# Tracing side-chain replacements in a minibinder against an HTH araC/xylS-type domain

The target is an HTH araC/xylS-type domain-containing protein.

Target sequence: MDGNTITALQAKADLAAIRHTIHQRRFEWLTPESLCAGLRIPRSRAEAILAELAGTCLQEEIWSIKASVLYTTIADDPGADLELLLRQVGFDSVFQACSIFRHCYGMTPMRFRVQCQRVWRQSLAA

Starting binder sequence: SELIEAFDSLSRDKKSREEIRIMRRIAGLEDEDEDEDSSNEFLNDVEKFIDKVDPKIIINYLLSKQ

Folding the sequences together gives this model.
């Protein structure tokens, strides 16, 4: 037992590695299992770290980052094919992607696209 | 690549319709699945359903299936 201070430093380092790796691999098919295998961190440890330090779980963390990819991609290109974007980001289904996006942002990606298109048209009229 | 995109869309459509069917039963909305028309755009059907259900209920379901 190396003491609580060394354990806490390692947990914070592991949290940073988890988040960095999810961001690096944000366009890949990514599961809690494949993430932990790549990091060589047991899944149970990664889940404990996220619960303690961030109040979330691995699956939700992955979903949140994938939803942020949809958000920025739609904002940058509101005319893009949404079903293609959902496949590119690696959600399991349209229902899952729309549900997670609404959970994160308070609206579906379809409604967010409409807002982005409206803003874009207003900026062009200037 | 259009045939690949069509097959991917149909596969995602089938999984999404199954998930909606399950959630409709969980949420007590079974009488509405008879009103869905296959001629409607799929994304509109998904949005209409999601708008009816508490986000926490859907997220808990999705997590339970992982």
């Amino acid at each position: 037992m190396d003491g609580n201070t060394i354990t806490a430093l390692q947990a914070k380092a592991d949290l940073a590695a988890i988040r960095h790796t999810i961001h690096q691999r944000r366009f890949e098919w990514l599961t809690p299992e494949s993430l932990c295998a790549g990091l060589r961190i047991p899944r149970s440890r990664a889940e404990a770290i996220l619960a303690e330090l961030a109040g979330t779980c691995l699956q939700e963390e992955i979903w949140s980052i994938k939803a942020s990819v949809l958000y920025t991609t739609i904002a940058d290109d509101p005319g893009a094919d949404l079903e293609l974007l959902l496949r590119q980001v690696g959600f399991d289904s349209v229902f899952q992607a729309c549900s997670i996006f609404r959970h994160c942002y308070g609206m579906t990606p379809m409604r967010f696209r409409v807002q982005c298109q409206r803003v874009w048209r207003q900026s062009l009229a200037a | 690549s259009e045939l690949i995109e069509a097959f991917d869309s149909l596969s995602r459509d089938k999984k999404s319709r199954e998930e909606i069917r399950i959630m409709r039963r969980i949420a007590g909305l079974e009488d509405e699945d008879e009103d869905e028309d296959s001629s409607n755009e799929f994304l509109n059907d998904v949005e209409k359903f999601i708008d009816k259900v508490d986000p926490k209920i859907i997220i808990n379901y999705l997590l339970s299936k992982q």

All structures and binding changes described here are computed predictions, not laboratory measurements.

## Step 1: E5->R + E19->L + I50->S

Benchmarked against the starting binder, our first parent, the E5->R + E19->L + I50->S variant ranks far lower for predicted binding. It cannot be placed reliably on the target, so we have only the old contacts to read. Binder I50, in helix 3, nestles among target F95, C98, S99 and R102, a space that a small, polar serine would probably fill poorly. In helix 2, leucine cannot make E19's hydrogen bond to target S93, while E5 in helix 1 has only a glancing contact with target R87 to lose. The three effects cannot be separated.

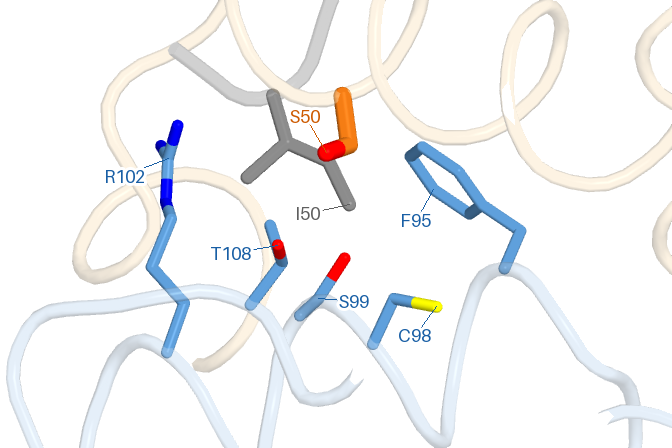
I50->S beside target F95, C98, S99, R102 and T108, with the old side chain gray, the new one orange and target residues blue. Each close-up shows one of several predicted models, with close polar atoms joined by dashes; some don't hold up in repeat predictions, and the text doesn't count them.

## Step 2: D8->E + M23->P + I50->T

D8->E + M23->P + I50->T versus the parent gives the parent a large predicted advantage. Again no trustworthy pose emerges. Glutamate keeps the charge that binder D8 pairs with target R87, but proline may disrupt helix 2, where M23 leans on target F95. Threonine keeps I50's branching while shrinking it and adding a hydroxyl. Any of these could contribute.

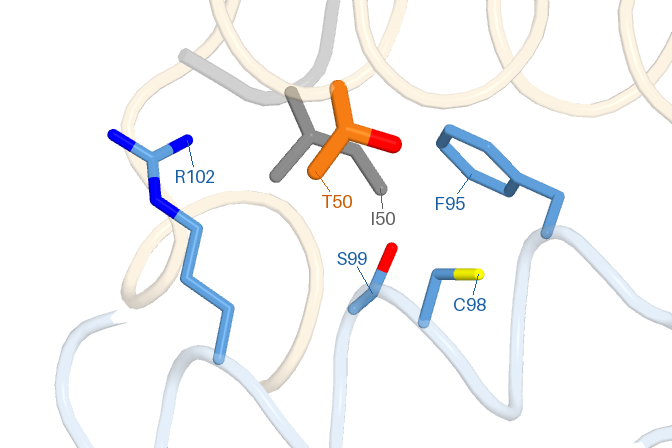
I50->T with target F95, C98, S99 and R102.

## Step 3: R17->T

The R17->T variant is expected to bind more strongly than the parent, and takes its place. Neither side chain at this helix 2 position holds a contact with the target, so the effect looks indirect. Helix 1 engages differently: binder I4 and D8 now lie against target F95, and D8 hydrogen-bonds to target S93. Two like-charge pairings also disappear, binder R12 near target R87 and binder D13 near target E83. These changes plausibly outweigh binder K15's lost contact with target S93.

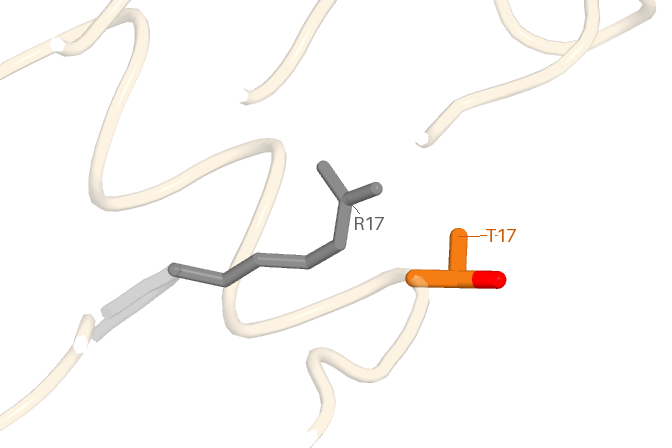
R17->T, with the old binder laid onto the new pose and no target residue near enough to draw.

## Step 4: D13->N + E47->D + I59->K

D13->N + E47->D + I59->K makes predicted binding weaker. In the binder's first loop, residue 13 loses its backbone hydrogen bond to target R87. The shorter D47 in helix 3 keeps its contacts with target T108, M110 and R111, and K59 in helix 4 adds a salt bridge to target E60 while still touching target H103. Partly burying the lysine may cost more than that bridge returns, but no single replacement can be blamed.

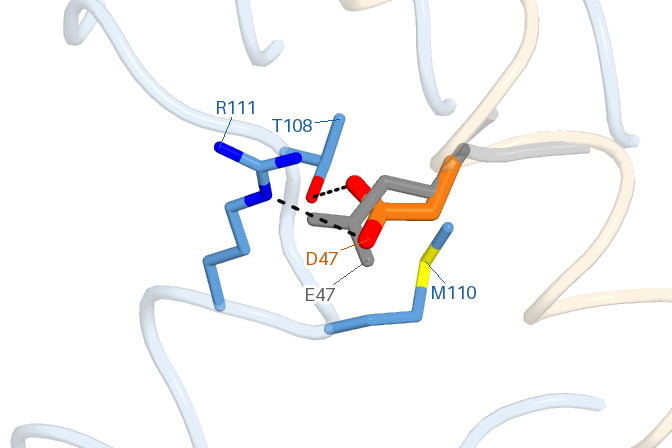
E47->D with target T108, M110 and R111.

## Step 5: E34->V + D45->L + I59->F

Set against the parent, E34->V + D45->L + I59->F ranks higher for predicted binding, and all three replacements carry forward. Where binder I59 meets only target H103, the phenylalanine also reaches target E60, W63 and I100. A broad ring suits those aromatic and aliphatic surfaces and is the most visible explanation. Binder positions 34, in a loop, and 45, in helix 3, make no lasting target contact before or after, yet they may share the credit. Binder V46 also picks up target M110.

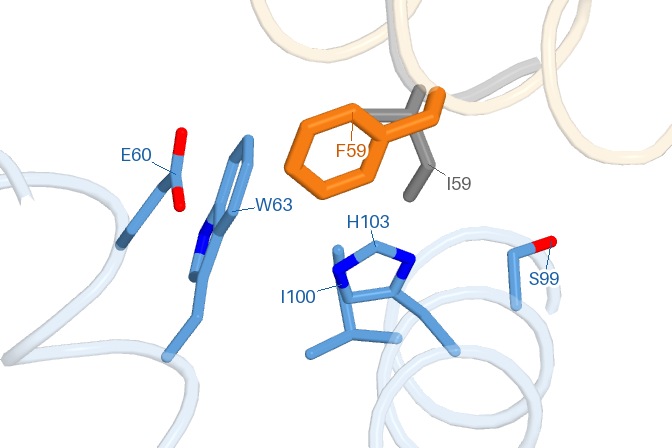
I59->F among target E60, W63, S99, I100 and H103.

## Step 6: D13->S + V46->L + F59->A

Between D13->S + V46->L + F59->A and the parent, the prediction heavily favors the parent. The variant has no dependable pose. Alanine removes the ring that spans target E60, W63, I100 and H103, and leucine may crowd the spot where binder V46 meets target C98 and M110. Serine could in principle keep D13's backbone bond to target R87, so I suspect the other two, though neither is tested alone.

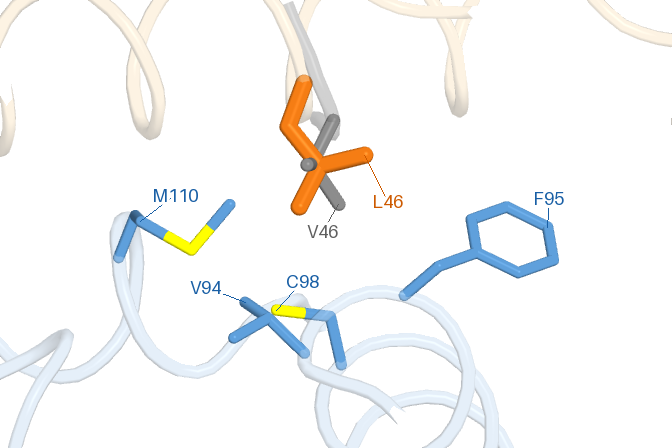
V46->L with target V94, F95, C98 and M110.

## Step 7: S11->R

The S11->R variant is predicted to show weaker binding than the parent. Binder S11, in helix 1, fits closely against the target, hydrogen-bonding to S93 and the backbone of F95 and pairing backbone to backbone with V94. Arginine merely grazes target D92 and S93, and binder I4 and D8 leave target F95. New contacts, including a salt bridge from binder D13 to target R87, do not compensate. The long side chain probably cannot fit where serine does.

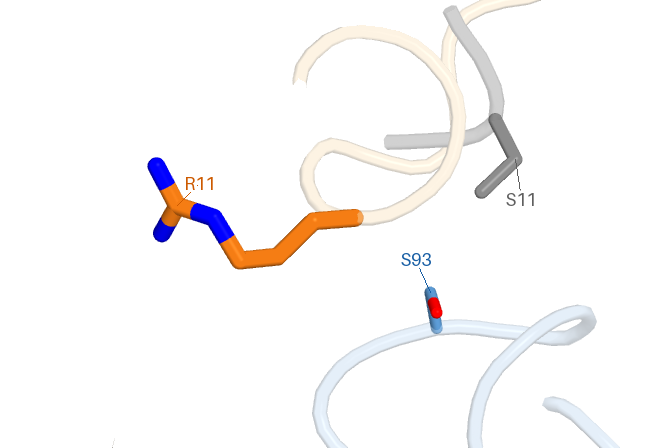
S11->R near target S93, with the old binder laid onto the new pose.

## Step 8: F7->R

F7->R weakens modelled binding. The phenylalanine in binder helix 1 rests on target F95, whereas arginine finds no steady partner. Binder I4 and D8 also lose that ring, and D8 its hydrogen bond to target S93. Although the binder gains contacts at V53 and L63, a charge in this hydrophobic cluster seems to unsettle helix 1.

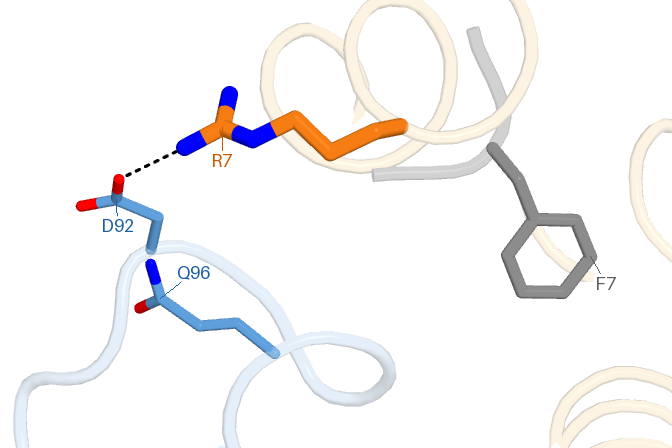
F7->R near target D92 and Q96, with the old binder superposed on the new pose.

## Step 9: A27->L

Compared with the parent, A27->L ranks higher for predicted binding and becomes the new parent. The contacts do not explain why. This helix 2 position has no persistent target contact as either residue, and elsewhere binder F7 eases off target F95 and binder V46 off target M110. Leucine might improve the binder's internal packing, but that is conjecture.

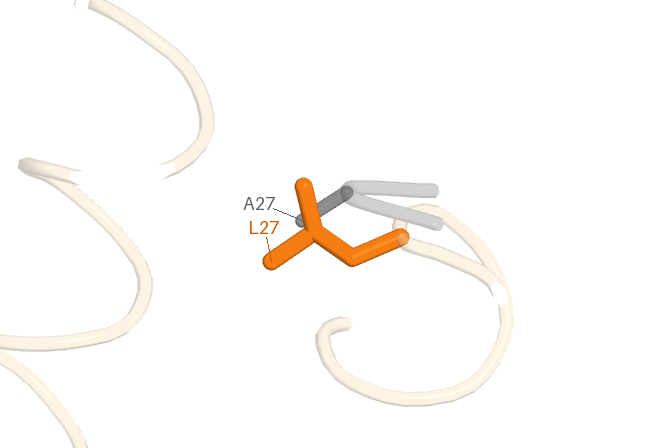
A27->L, with no target residue close enough to show.

## Step 10: S11->Y + E47->V + L63->M

S11->Y + E47->V + L63->M versus the parent ends with a wide predicted margin for the parent. Tyrosine loses all of S11's contacts with target R87, S93, V94 and F95, presumably through its bulk. Binder V47 still touches target T108 and M110, but without a carboxylate it gives up the hydrogen bond to T108 and the salt bridge to target R111. In helix 4, M63 extends from target W63 to C57 and Q59, apparently too little to offset the lost polar interactions.

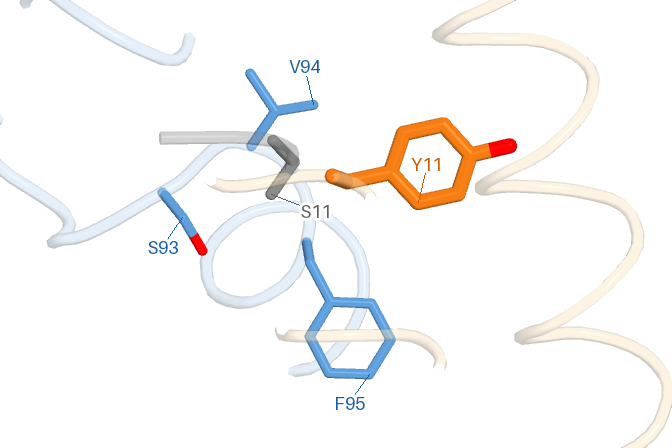
S11->Y with target S93, V94 and F95.

## Step 11: F7->L

The F7->L variant is expected to bind more weakly than the parent. Leucine actually packs against target F95, which binder F7 now only brushes, and binder L10 and D13 gain contacts too. But as with arginine here, binder I4 and D8 come off target F95, and D8 loses target S93. Since charged and hydrophobic replacements cause the same losses, the phenyl ring may serve mainly to position helix 1.

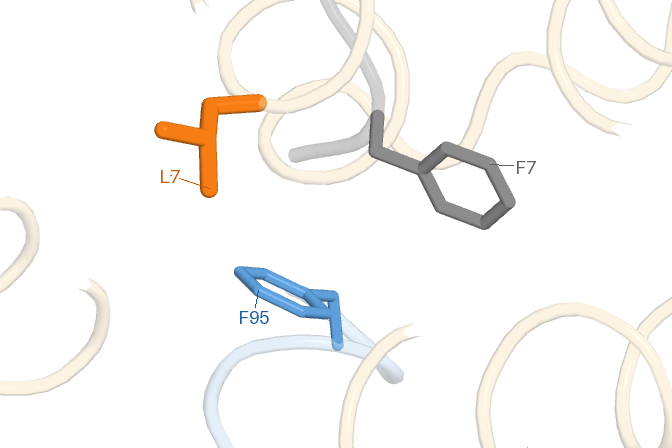
F7->L beside target F95.

## Step 12: Q66->R

Q66->R makes computed binding much weaker. The binder's terminal glutamine lies against target Q59 and W63, while arginine settles nowhere on the target. The losses spread: binder D51 drops its salt bridge with target R111, and binder Y61 leaves target F95, although binder L63 gains target Q59. A shorter, neutral side chain may suit this edge better, but the local contacts alone hardly explain so large a fall.

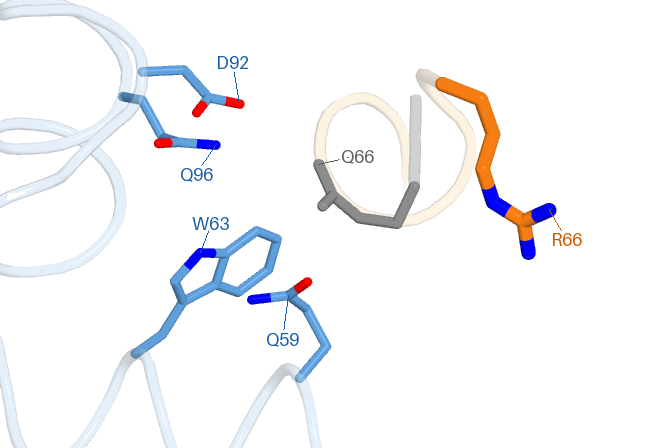
Q66->R with target Q59, W63, D92 and Q96.

## Step 13: D13->N

Benchmarked against the parent, D13->N ranks about equally for predicted binding and is not kept. This loop residue bonds to target R87 through its backbone, which asparagine does as well. A new salt bridge from binder K14 to target E83 brings no evident gain. The tie hints that the other replacements caused the decline in step 4, though the parent has since changed.

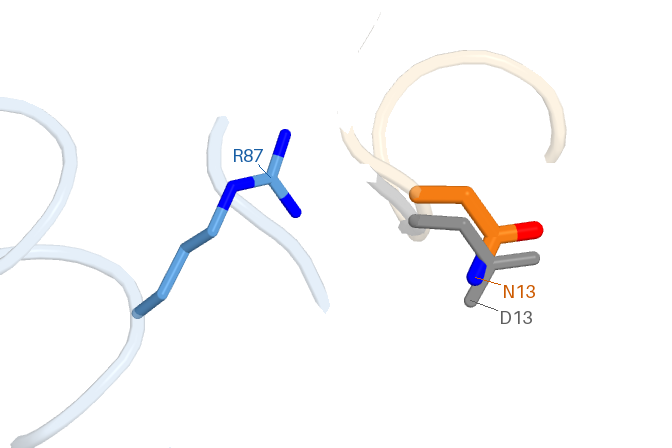
D13->N beside target R87.

## Step 14: S11->A

With S11->A against the parent, the predicted advantage goes to the parent. Alanine keeps the backbone pairing with target V94 and the packing against target F95, but loses the hydrogen bonds to target S93, R87 and the F95 backbone. Small size therefore seems insufficient, and the serine hydroxyl itself appears to matter.

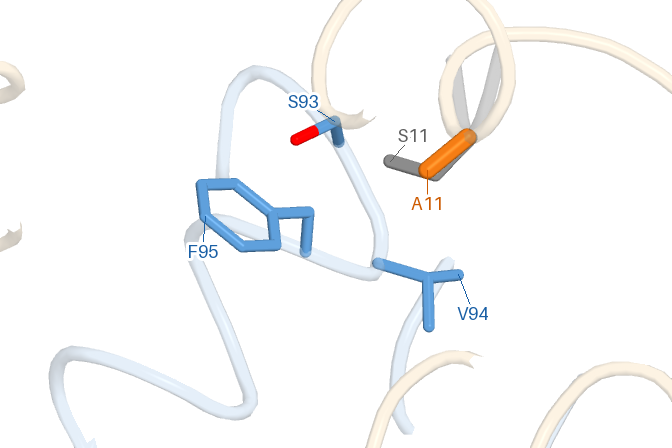
S11->A with target S93, V94 and F95.

## Step 15: D8->G + K14->E + D51->P

The D8->G + K14->E + D51->P variant is predicted to bind far more weakly than the parent. Its placement is too uncertain to interpret. Glycine removes the binder side chain that engages target S93 and F95, and may loosen helix 1. Proline removes the charge paired with target R111 and may distort helix 3. The charge reversal at loop residue K14, which only skims target R87, is harder to judge.

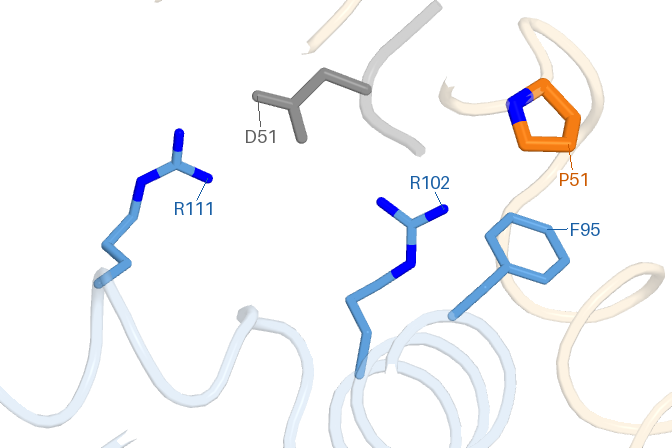
D51->P with target F95, R102 and R111, the variant laid onto the earlier design's pose.

## Step 16: S11->Q

S11->Q greatly weakens predicted binding. Glutamine still touches target F95 but makes none of serine's hydrogen bonds, and the backbones of binder R12 and D13 let go of target R87. Polarity alone does not seem to suffice either. Taken with arginine, tyrosine and alanine, this suggests that the site needs a hydrogen-bonding group held close to the main chain.

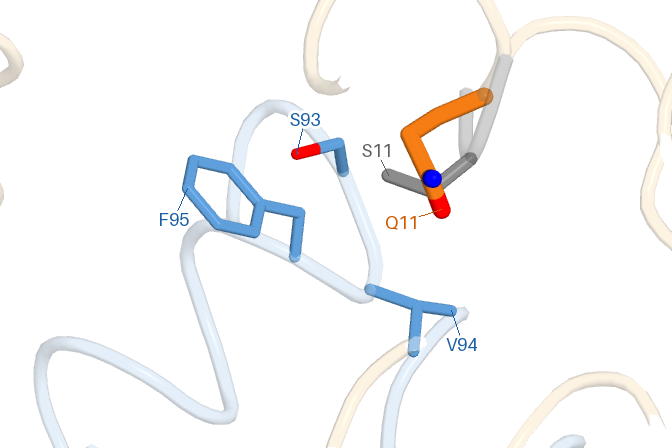
S11->Q with target S93, V94 and F95.

## Step 17: S39->N

Relative to the parent, S39->N ranks lower for predicted binding. Binder S39, in helix 3, hydrogen-bonds to target E83, whereas asparagine keeps no stable target contact. Its amide could donate a hydrogen bond, but probably has an unsuitable reach or angle for this carboxylate.

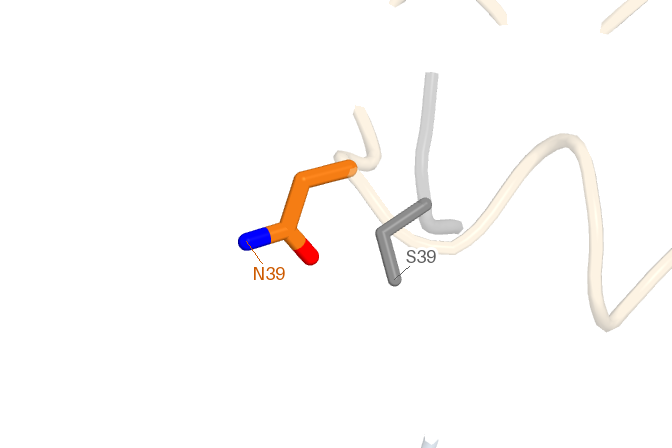
S39->N, with the old binder laid onto the new pose and no target residue within drawing distance.

## The resulting design

The best design is the parent from step 9, carrying R17->T + A27->L + E34->V + D45->L + I59->F. It ranks far above the start for predicted binding, and its interface is modelled with confidence.

Final binder sequence: SELIEAFDSLSRDKKSTEEIRIMRRILGLEDEDVDEDSSNEFLNLVEKFIDKVDPKIIFNYLLSKQ

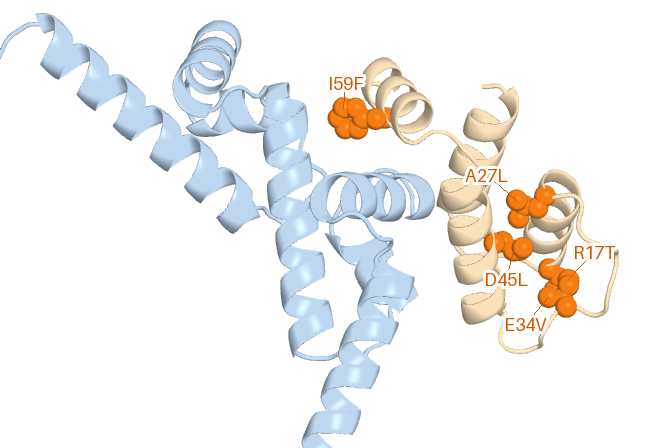
The whole final complex, with the target pale blue, the binder pale orange and side chains that differ from the start as orange spheres.

## What this target wants from a binder

The predictions favor a largely hydrophobic enclosure around target F95, supplied by binder I4, F49, I50, I58, Y61 and L62. Beside it, binder F42, L43 and V46 cover target L82, V94, C98 and M110. An aromatic ring at binder position 59 appears to suit target W63, I100 and H103, although it is never tested alone. Phenylalanine is also preferred at binder position 7, despite its slight direct contact.

Around this core, the favored polar groups are precisely placed. The clearest is serine at binder position 11, against target S93, V94 and F95, with binder D8 also bonding to S93. Binder S39 serves target E83, the acidic binder residues E47 and D51 face target R111, and neutral binder Q66 lies against target Q59 and W63.

The predictions argue against enlarging either serine, removing the hydroxyl at binder position 11, or putting arginine at 7 or 66. Less certainly, because the replacements come in groups, they disfavor prolines in the helices and small polar residues at binder position 50. An extra salt bridge is no guarantee of improvement, while positions off the interface deserve attention: binder T17 and L27 each improve predicted binding without any steady contact with the target.